The target is an RNA polymerase sigma-70 region 2 domain-containing protein from Clostridium, possibly a single domain of it: MLENINEQVMIIKNDKERVSLFINEYKQFIIAYCNKSLKRYIDINNDDEYSIALMAFYESIKSYDISKGSFFSYAQRVIKFRLIDYYRKNKTLLNEKSIEEDKENKDKFF

The starting binder is an antibody Fv: VH: QVQLLESGAVLARPGTSVKISCKASGFTITYYPLHWVKQRPGQGLEWIGGNYFVYDRVMYDPKFQGRVTITADTSTSTVFMELSSLRSEDTAVYYCARQNNGQLDYWGQGTLVTVSS VL: DIQMTQSPSSLSASVGDRVTITCKASQDILLLLSWYQQKPEKAPKSLIYYASMLQDGVPSRFSGSGSGTDYTLTISSLQPEDFATYYCLQSLSTPFTFGGGTKVEIK

A model of the two together, with the target as the first chain:
């Protein structure tokens, strides 16, 4: 019987220790996804995007069920939504030098 | 210093079984999946299966299901692979490898199994 | 099962050349792709994970890129010690599947 990541998430979602081990396995995936999606290298110590994406990934584990399809596809969509919401909430605080980068990132997510 | 030390080379006859071991050191084996990978002489890499301690599960490639058994002794930090009903195409090097960050970051030195009639 | 088609199967290049190796998956593997280097008579060595993340201790001349079904390993300036066979691996779904390998020969 083939076991995949979708089934792994269903097994562990209510076990705090197992969720922590799962996140440790995939936290570097979050960095890879953010770098690709934002077309820049994020700094995990200084960039809000990593913290937002990590929390979104955790929430994806907790809310996942088989009806949502592939876990990684679902998680990427949740991360995308949270990053879009972050940029929307911070648009009035952005300086003009970073406006073009933020517009490009929003276009990538839409 | 993560290390995976495999048992020594085996010469076996067709139709028999072989059990090889992989002793881990430098990490807690129950936190990381441990996998077995086959490589025939001059050929590529082929995944056999893996022990997912966190999920209390062992996964197998279907083409090995029924002939391969992956077990572990966590008190000695050792994983085993037993392959039964040996055939000539089972002649290969068998690697154990640790999964971390979605990839196989540390590998054993390999165990040569030779099946000859 | 997810099939991984790796190309080319072999190549020859000179020291200093830029080398590219590709893997194509039969379906979207969502960045869950890794690259390995194997020298004769030795175990494979991890190079790249999650498509683009460099494993610790791997020289920066190695890089990975791609998404969806198409992934690339690049060696920006080939060195004599890079003579080896390279494999990709998808780890989205079991059975995990390797590409067929690319043998890189130094002229």
């Amino acid at each position: 019987m083939l076991e995949n990541i979708n089934e792994q998430v269903m097994i562990i979602k209510n076990d705090k220790e197992r969720v922590s081990l799962f996140i440790n396995e995939y936290k570097q995936f979050i960095i890879a996804y953010c770098n690709k999606s934002l077309k820049r290298y994020i700094d995990i110590n200084n960039d809000d995007e990593y913290s937002i994406a990590l929390m979104a990934f955790y929430e994806s584990i907790k809310s996942y069920d088989i009806s949502k399809g592939s876990f990684f596809s679902y998680a990427q969509r949740v991360i995308k939504f949270r990053l879009i919401d972050y940029y929307r909430k911070n648009k009035t605080l952005l300086n003009e030098k970073s406006i073009e980068e933020d517009k490009e990132n929003k276009d990538k997510f839409f | 210093q993560v290390q995976l030390l495999e048992s020594g080379a085996v010469l076996a006859r067709p139709g028999t079984s072989v059990k090889i071991s992989c002793k881990a050191s430098g990490f807690t084996i129950t936190y990381y999946p441990l996998h077995w990978v086959k490589q025939r002489p001059g050929q590529g890499l082929e995944w056999i299966g893996g022990n997912y301690f966190v999920y209390d599960r062992v996964m197998y490639d279907p083409k090995f299901q029924g002939r391969v058994t992956i077990t572990a002794d966590t008190s000695t930090s050792t994983v085993f692979m037993e392959l039964s009903s040996l055939r000539s195409e089972d002649t290969a090097v068998y690697y154990c490898a640790r999964q971390n960050n979605g990839q196989l970051d540390y590998w054993g030195q390999g165990t040569l199994v030779t099946v000859s009639s | 099962d997810i099939q991984m088609t790796q190309s080319p199967s072999s190549l020859s290049a000179s020291v200093g050349d830029r080398v590219t190796i590709t893997c194509k998956a039969s379906q979207d593997i969502l960045l869950l792709l890794s690259w390995y280097q194997q020298k004769p008579e030795k175990a494979p060595k991890s190079l790249i994970y999650y498509a683009s993340m460099l494993q610790d201790g791997v020289p920066s001349r190695f890089s990975g890129s791609g998404s969806g079904t198409d992934y690339t390993l690049t060696i920006s300036s080939l060195q004599p010690e890079d003579f080896a066979t390279y494999y990709c691996l998808q780890s989205l779904s079991t059975p995990f599947t390797f590409g067929g390998g690319t043998k890189v020969e130094i002229k």

Binder residues are marked HC (heavy chain) or LC (light chain) and numbered sequentially along each chain; unmarked residues belong to the target. The site is mostly helical. HC CDR2 meets the N-terminal region, including Gln8, Ile12 and Arg18, while HC CDR3 hydrogen-bonds to Glu25. The light chain covers a largely hydrophobic patch around Phe29, Ile31, Ala32 and Phe72. All structures and binding outcomes here come from computation, not measurement.

The binder with HC M59W/LC L31Y is predicted to underperform the starting design by a wide margin. HC Met59 originally lies against Leu2 and Glu3, and LC Leu31 against Phe29 and Tyr33. Both swaps put in bulkier aromatic side chains that may not fit, but the variant cannot be placed reliably, so the cause is uncertain.

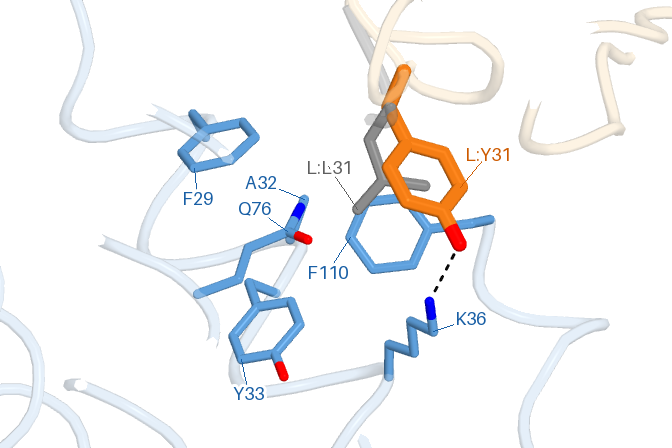
LC L31Y near Phe29, Tyr33 and Lys36, with the old side chain gray, the new one orange and target residues blue. Throughout, dashed lines are the polar contacts of just the one model drawn; some don't hold up in repeat predictions, and the text doesn't count them.

Introduced into the starting binder, HC V54E/HC N101P is a large predicted setback. HC Val54 contacts Arg18 and Leu21, and the backbone of HC Asn101 hydrogen-bonds to Glu25. Glutamate might pair with Arg18, but proline lacks an amide hydrogen and could break the Glu25 bond. No dependable structure emerges to separate these effects.

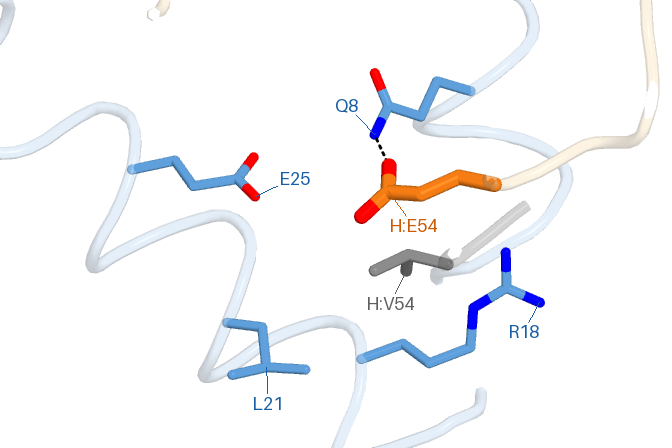
HC V54E with Gln8, Arg18, Leu21 and Glu25.

Modeled next is HC Y55F, which appears to impair binding. Phenylalanine keeps the contacts with Gln8 and Ile12 and adds Ile11, but loses the hydrogen bond to Gln8. Since only a hydroxyl is removed, that bond probably matters in this design.

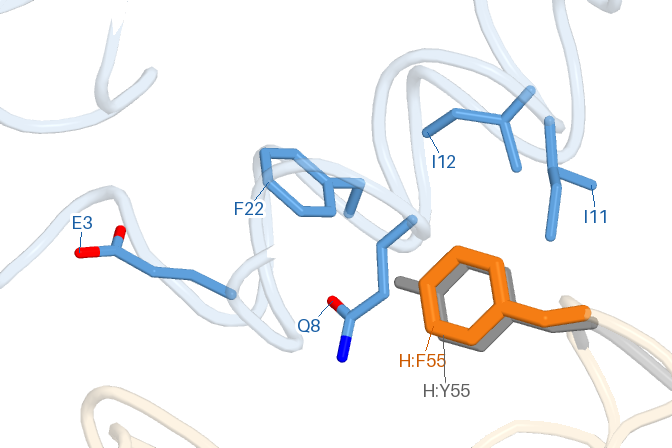
HC Y55F with Gln8, Ile11 and Ile12.

The LC L30I/LC Y50H variant's predicted affinity falls sharply. In the starting design, LC Leu30 touches Phe72, while LC Tyr50 rests against Tyr26, Gln28 and Phe29 and hydrogen-bonds to the Glu25 backbone. The shorter histidine may not span this surface, and isoleucine branches differently from leucine, but the variant's placement is too uncertain to tell which matters.

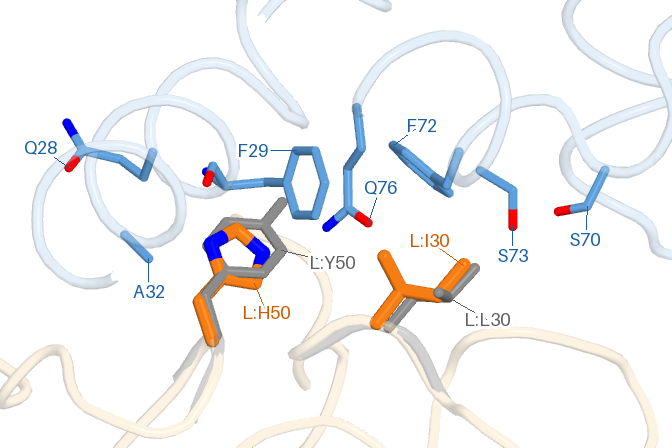
LC Y50H and LC L30I with Gln28, Phe29 and Phe72.

The binder with LC M53F/LC T94N is expected to bind less well than the starting design. LC Phe53 keeps methionine's contacts with Ile31 and Ala32 and adds Gln28. LC Asn94 touches Asn4 but gives up threonine's hydrogen bond to the Glu3 backbone. Elsewhere, HC Asn101 loses Gln28 and LC Leu31 shifts from Phe29 to Ala32, so the rigid new ring may be displacing its neighbors.

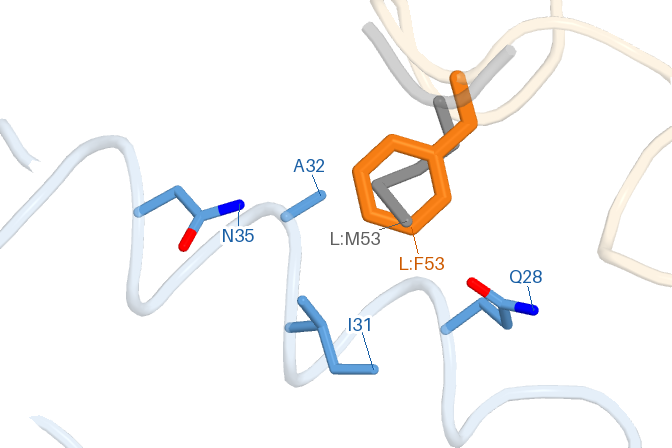
LC M53F with Gln28, Ile31 and Ala32.

On its own, HC Y55L is a setback for predicted binding. Leucine touches Gln8 and Ile11 but loses Ile12 and the Gln8 hydrogen bond. New contacts, from HC Tyr52 to Asn4 and LC Ser93 to Glu3, apparently do not compensate. As with phenylalanine, a purely hydrophobic side chain seems insufficient here.

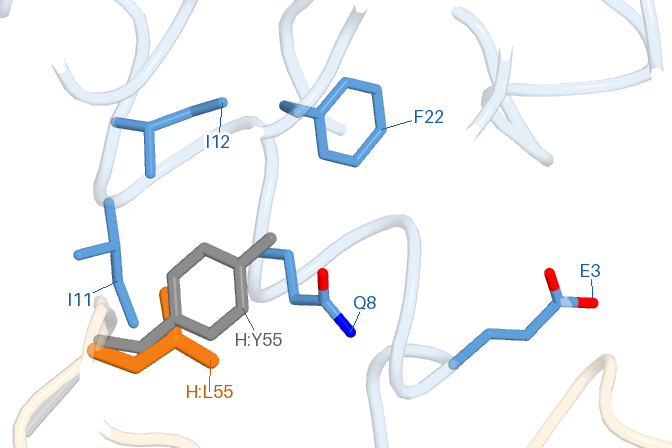
HC Y55L with Gln8, Ile11 and Ile12.

The next model carries LC L32K/LC P95R, which appears to weaken binding greatly. LC Leu32 lies against Phe72, whereas LC Pro95 makes no consistent target contact. Burying a lysine could be costly, and removing proline could loosen LC CDR3, though there is no trustworthy complex to support either explanation.

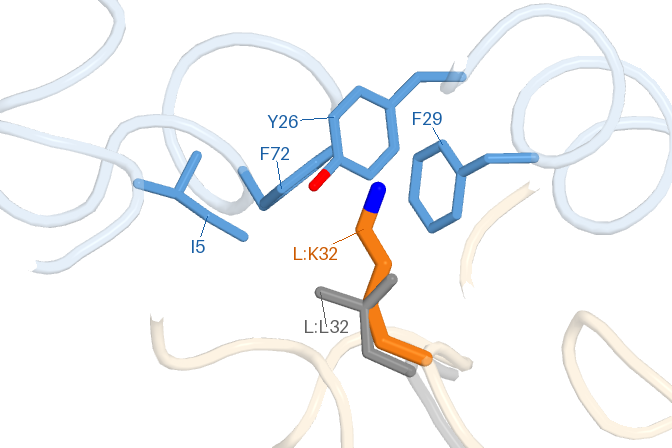
LC L32K with Tyr26, Phe29 and Phe72, the variant overlaid on the earlier design's pose.

The HC N100G/LC T94N variant's predicted affinity increases. HC position 100 only grazes Glu25 before and after. LC Asn94 trades the bond to the Glu3 backbone for a hydrogen bond to Asn4, which HC Tyr52 now bonds to as well. Asparagine's amide suits such a polar partner, and glycine may let HC CDR3 relax. LC T94N also occurred in a variant that scored lower, so it cannot take the credit alone. Both swaps are carried forward as the best design so far.

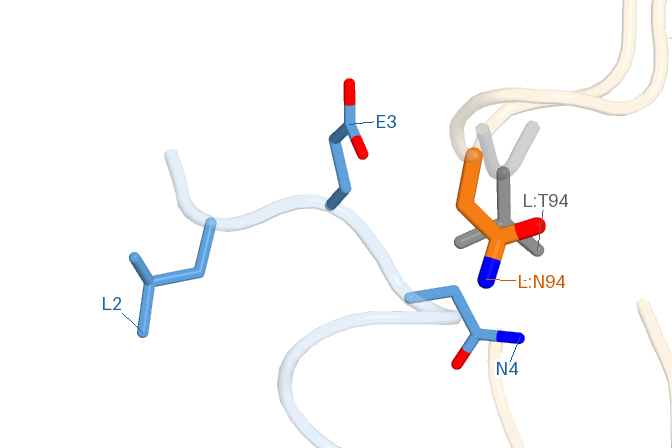
LC T94N with Leu2, Glu3 and Asn4.

The binder with HC Y55L/LC M53I is predicted to fall far short of the best design so far. HC Tyr55 bonds to Gln8 and covers Ile11 and Ile12, while LC Met53 covers Ile31 and Ala32. The variant finds no reliable position on the target. HC Y55L was already unfavorable alone, and the stiffer isoleucine may add to the cost.

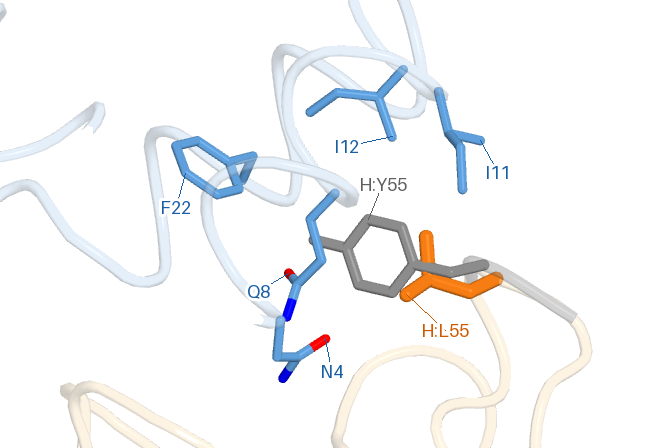
HC Y55L with Asn4, Gln8, Ile11 and Ile12.

Introduced into the best design so far, HC V54T improves predicted binding. Valine contacts Arg18 and Leu21 and makes a backbone hydrogen bond to Arg18, whereas threonine only brushes Gln8, Ile12 and Arg18. Farther away, the LC Leu30 backbone gains a hydrogen bond to Gln76. The local contacts do not explain the gain, although a small polar side chain may suit this partly polar spot. The swap is kept.

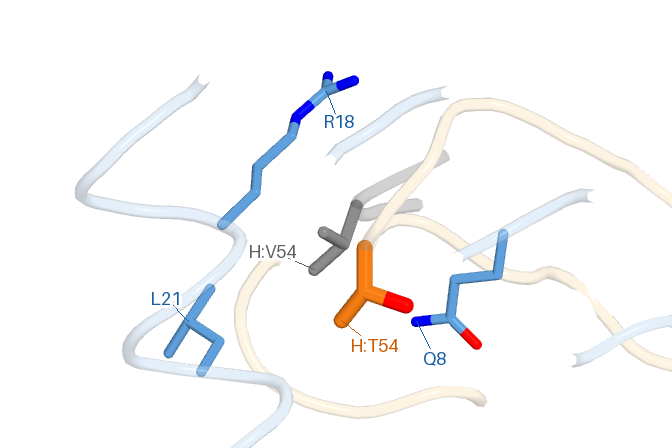
HC V54T with Gln8, Arg18 and Leu21.

Modeled in this case is HC Y52D/LC Y50R, which appears to impair binding severely. The swaps remove the HC Tyr52 side chain that bonds to Asn4 and the LC Tyr50 ring that lies against Tyr26, Gln28 and Phe29. Charged replacements probably fit these surfaces poorly, but the resulting arrangement is too doubtful to interpret.

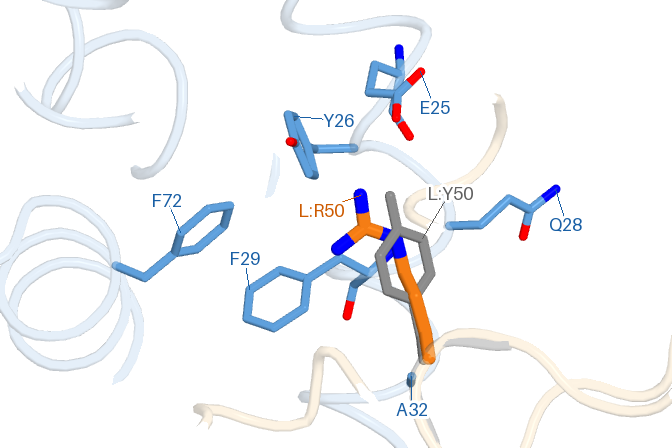
LC Y50R with Glu25, Tyr26, Gln28 and Phe29, the variant overlaid on the earlier design's pose.

The HC R57Y/LC Y49N variant's computed affinity rises. HC Arg57 formed a salt bridge with Glu7; tyrosine instead lies against Met1 and hydrogen-bonds to Gln8. In the LC framework, Asn49 replaces a ring contact with a hydrogen bond to Gln28. HC Met59 also reaches Met1, HC Tyr55 gains Ile12, and the HC Thr54 backbone bonds to Arg18. These gains seem to outweigh losing the contacts of HC Tyr31 with Leu21, HC Asp56 with Arg18 and HC Gln99 with Glu25. Both swaps are kept, with their separate contributions unknown.

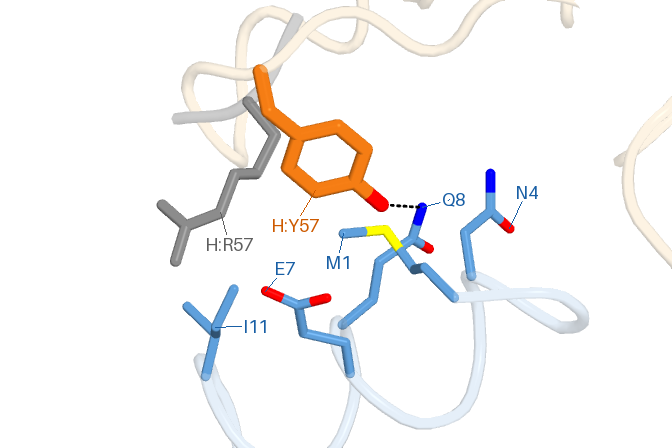
HC R57Y with Met1, Glu7 and Gln8.

The binder with HC Y55L/LC N49I is expected to trail the best design so far by a long way. HC Tyr55 now lies against Gln8, Ile11 and Ile12 without a hydrogen bond, and LC Asn49 bonds to Gln28. Leucine offers less surface and the isoleucine side chain cannot hydrogen-bond. Either could matter, as the variant's binding geometry is unresolved.

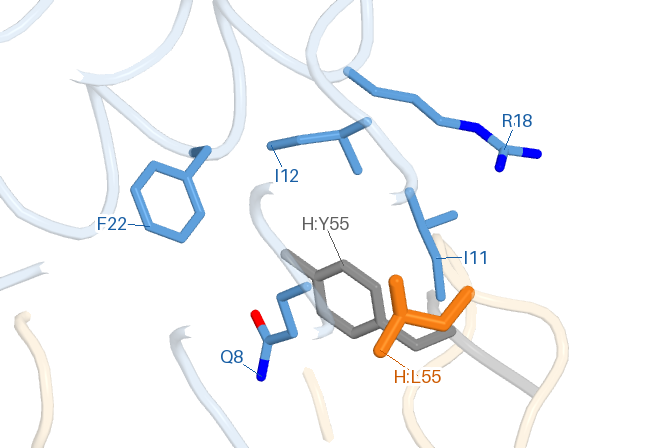
HC Y55L with Gln8, Ile11, Ile12 and Arg18.

Introduced into this newer background, HC Y55L/LC M53I is again a large predicted setback. LC Ile53 keeps methionine's contacts with Gln28, Ile31 and Ala32, but HC Leu55 leaves Ile11 and Ile12 and touches Glu7 and Gln8. HC Thr54 loses its bond to Arg18, and HC Tyr57 loses both Met1 and Gln8. This suggests that the HC Tyr55 ring helps seat the whole loop.

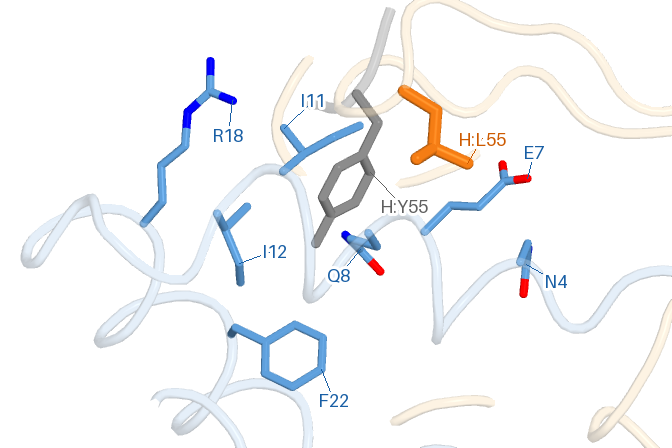
HC Y55L with Glu7, Gln8, Ile11 and Ile12.

The model with HC T54V/LC M53I indicates much weaker binding. Restored HC Val54 touches Arg18 without the backbone hydrogen bond, while LC Ile53 again has the same partners as methionine. HC Met59 loses Met1, and LC Asn94 loses Met1 and Leu2. The result agrees with the earlier preference for threonine, though isoleucine may contribute.

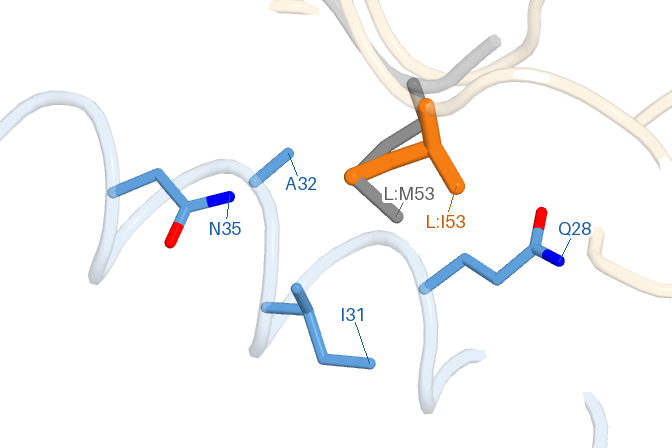
LC M53I with Gln28, Ile31 and Ala32.

The best design overall carries HC V54T/HC R57Y/HC N100G/LC Y49N/LC T94N. Its interface is modeled with confidence, and it is predicted to bind far better than the starting design: VH: QVQLLESGAVLARPGTSVKISCKASGFTITYYPLHWVKQRPGQGLEWIGGNYFTYDYVMYDPKFQGRVTITADTSTSTVFMELSSLRSEDTAVYYCARQGNGQLDYWGQGTLVTVSS VL: DIQMTQSPSSLSASVGDRVTITCKASQDILLLLSWYQQKPEKAPKSLINYASMLQDGVPSRFSGSGSGTDYTLTISSLQPEDFATYYCLQSLSNPFTFGGGTKVEIK

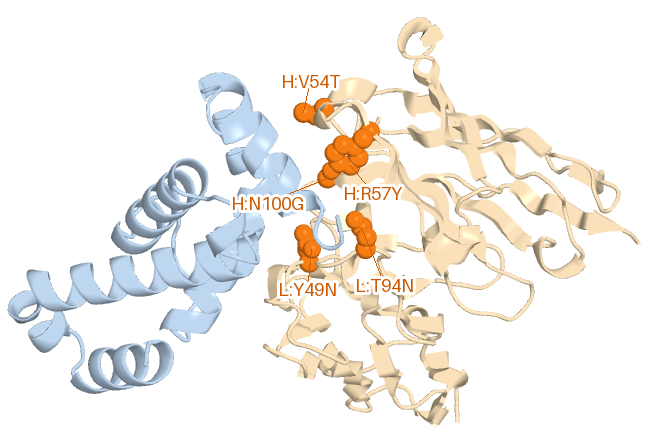
The final complex, with the target pale blue, the binder pale orange and side chains that differ from the start as orange spheres.

Against this target, the predictions favor aromatic and neutral polar side chains along the N-terminal region. HC Tyr55 covers Ile11 and Ile12, HC Tyr57 engages Met1 and Gln8, and HC Tyr52 bonds to Asn4. Threonine is preferred to valine at HC 54, and LC Ser93 and LC Asn94 bond to the target's N-terminal backbone. In the middle of the site, the backbone of HC Asn101 and HC Gly102 holds Glu25, while the amides of LC Asn49 and LC Gln55 meet Gln28. The hydrophobic patch is served by leucines at LC 30, 31 and 32, tyrosine at LC 50 and flexible methionine at LC 53.

The clearest thing to avoid is replacing HC Tyr55 with phenylalanine or leucine. Charges at the hydrophobic patch, proline at HC 101, extra bulk at HC 59 or LC 31, and phenylalanine or isoleucine at LC 53 also accompany weaker predicted binding, but these were tested only in pairs and remain less certain.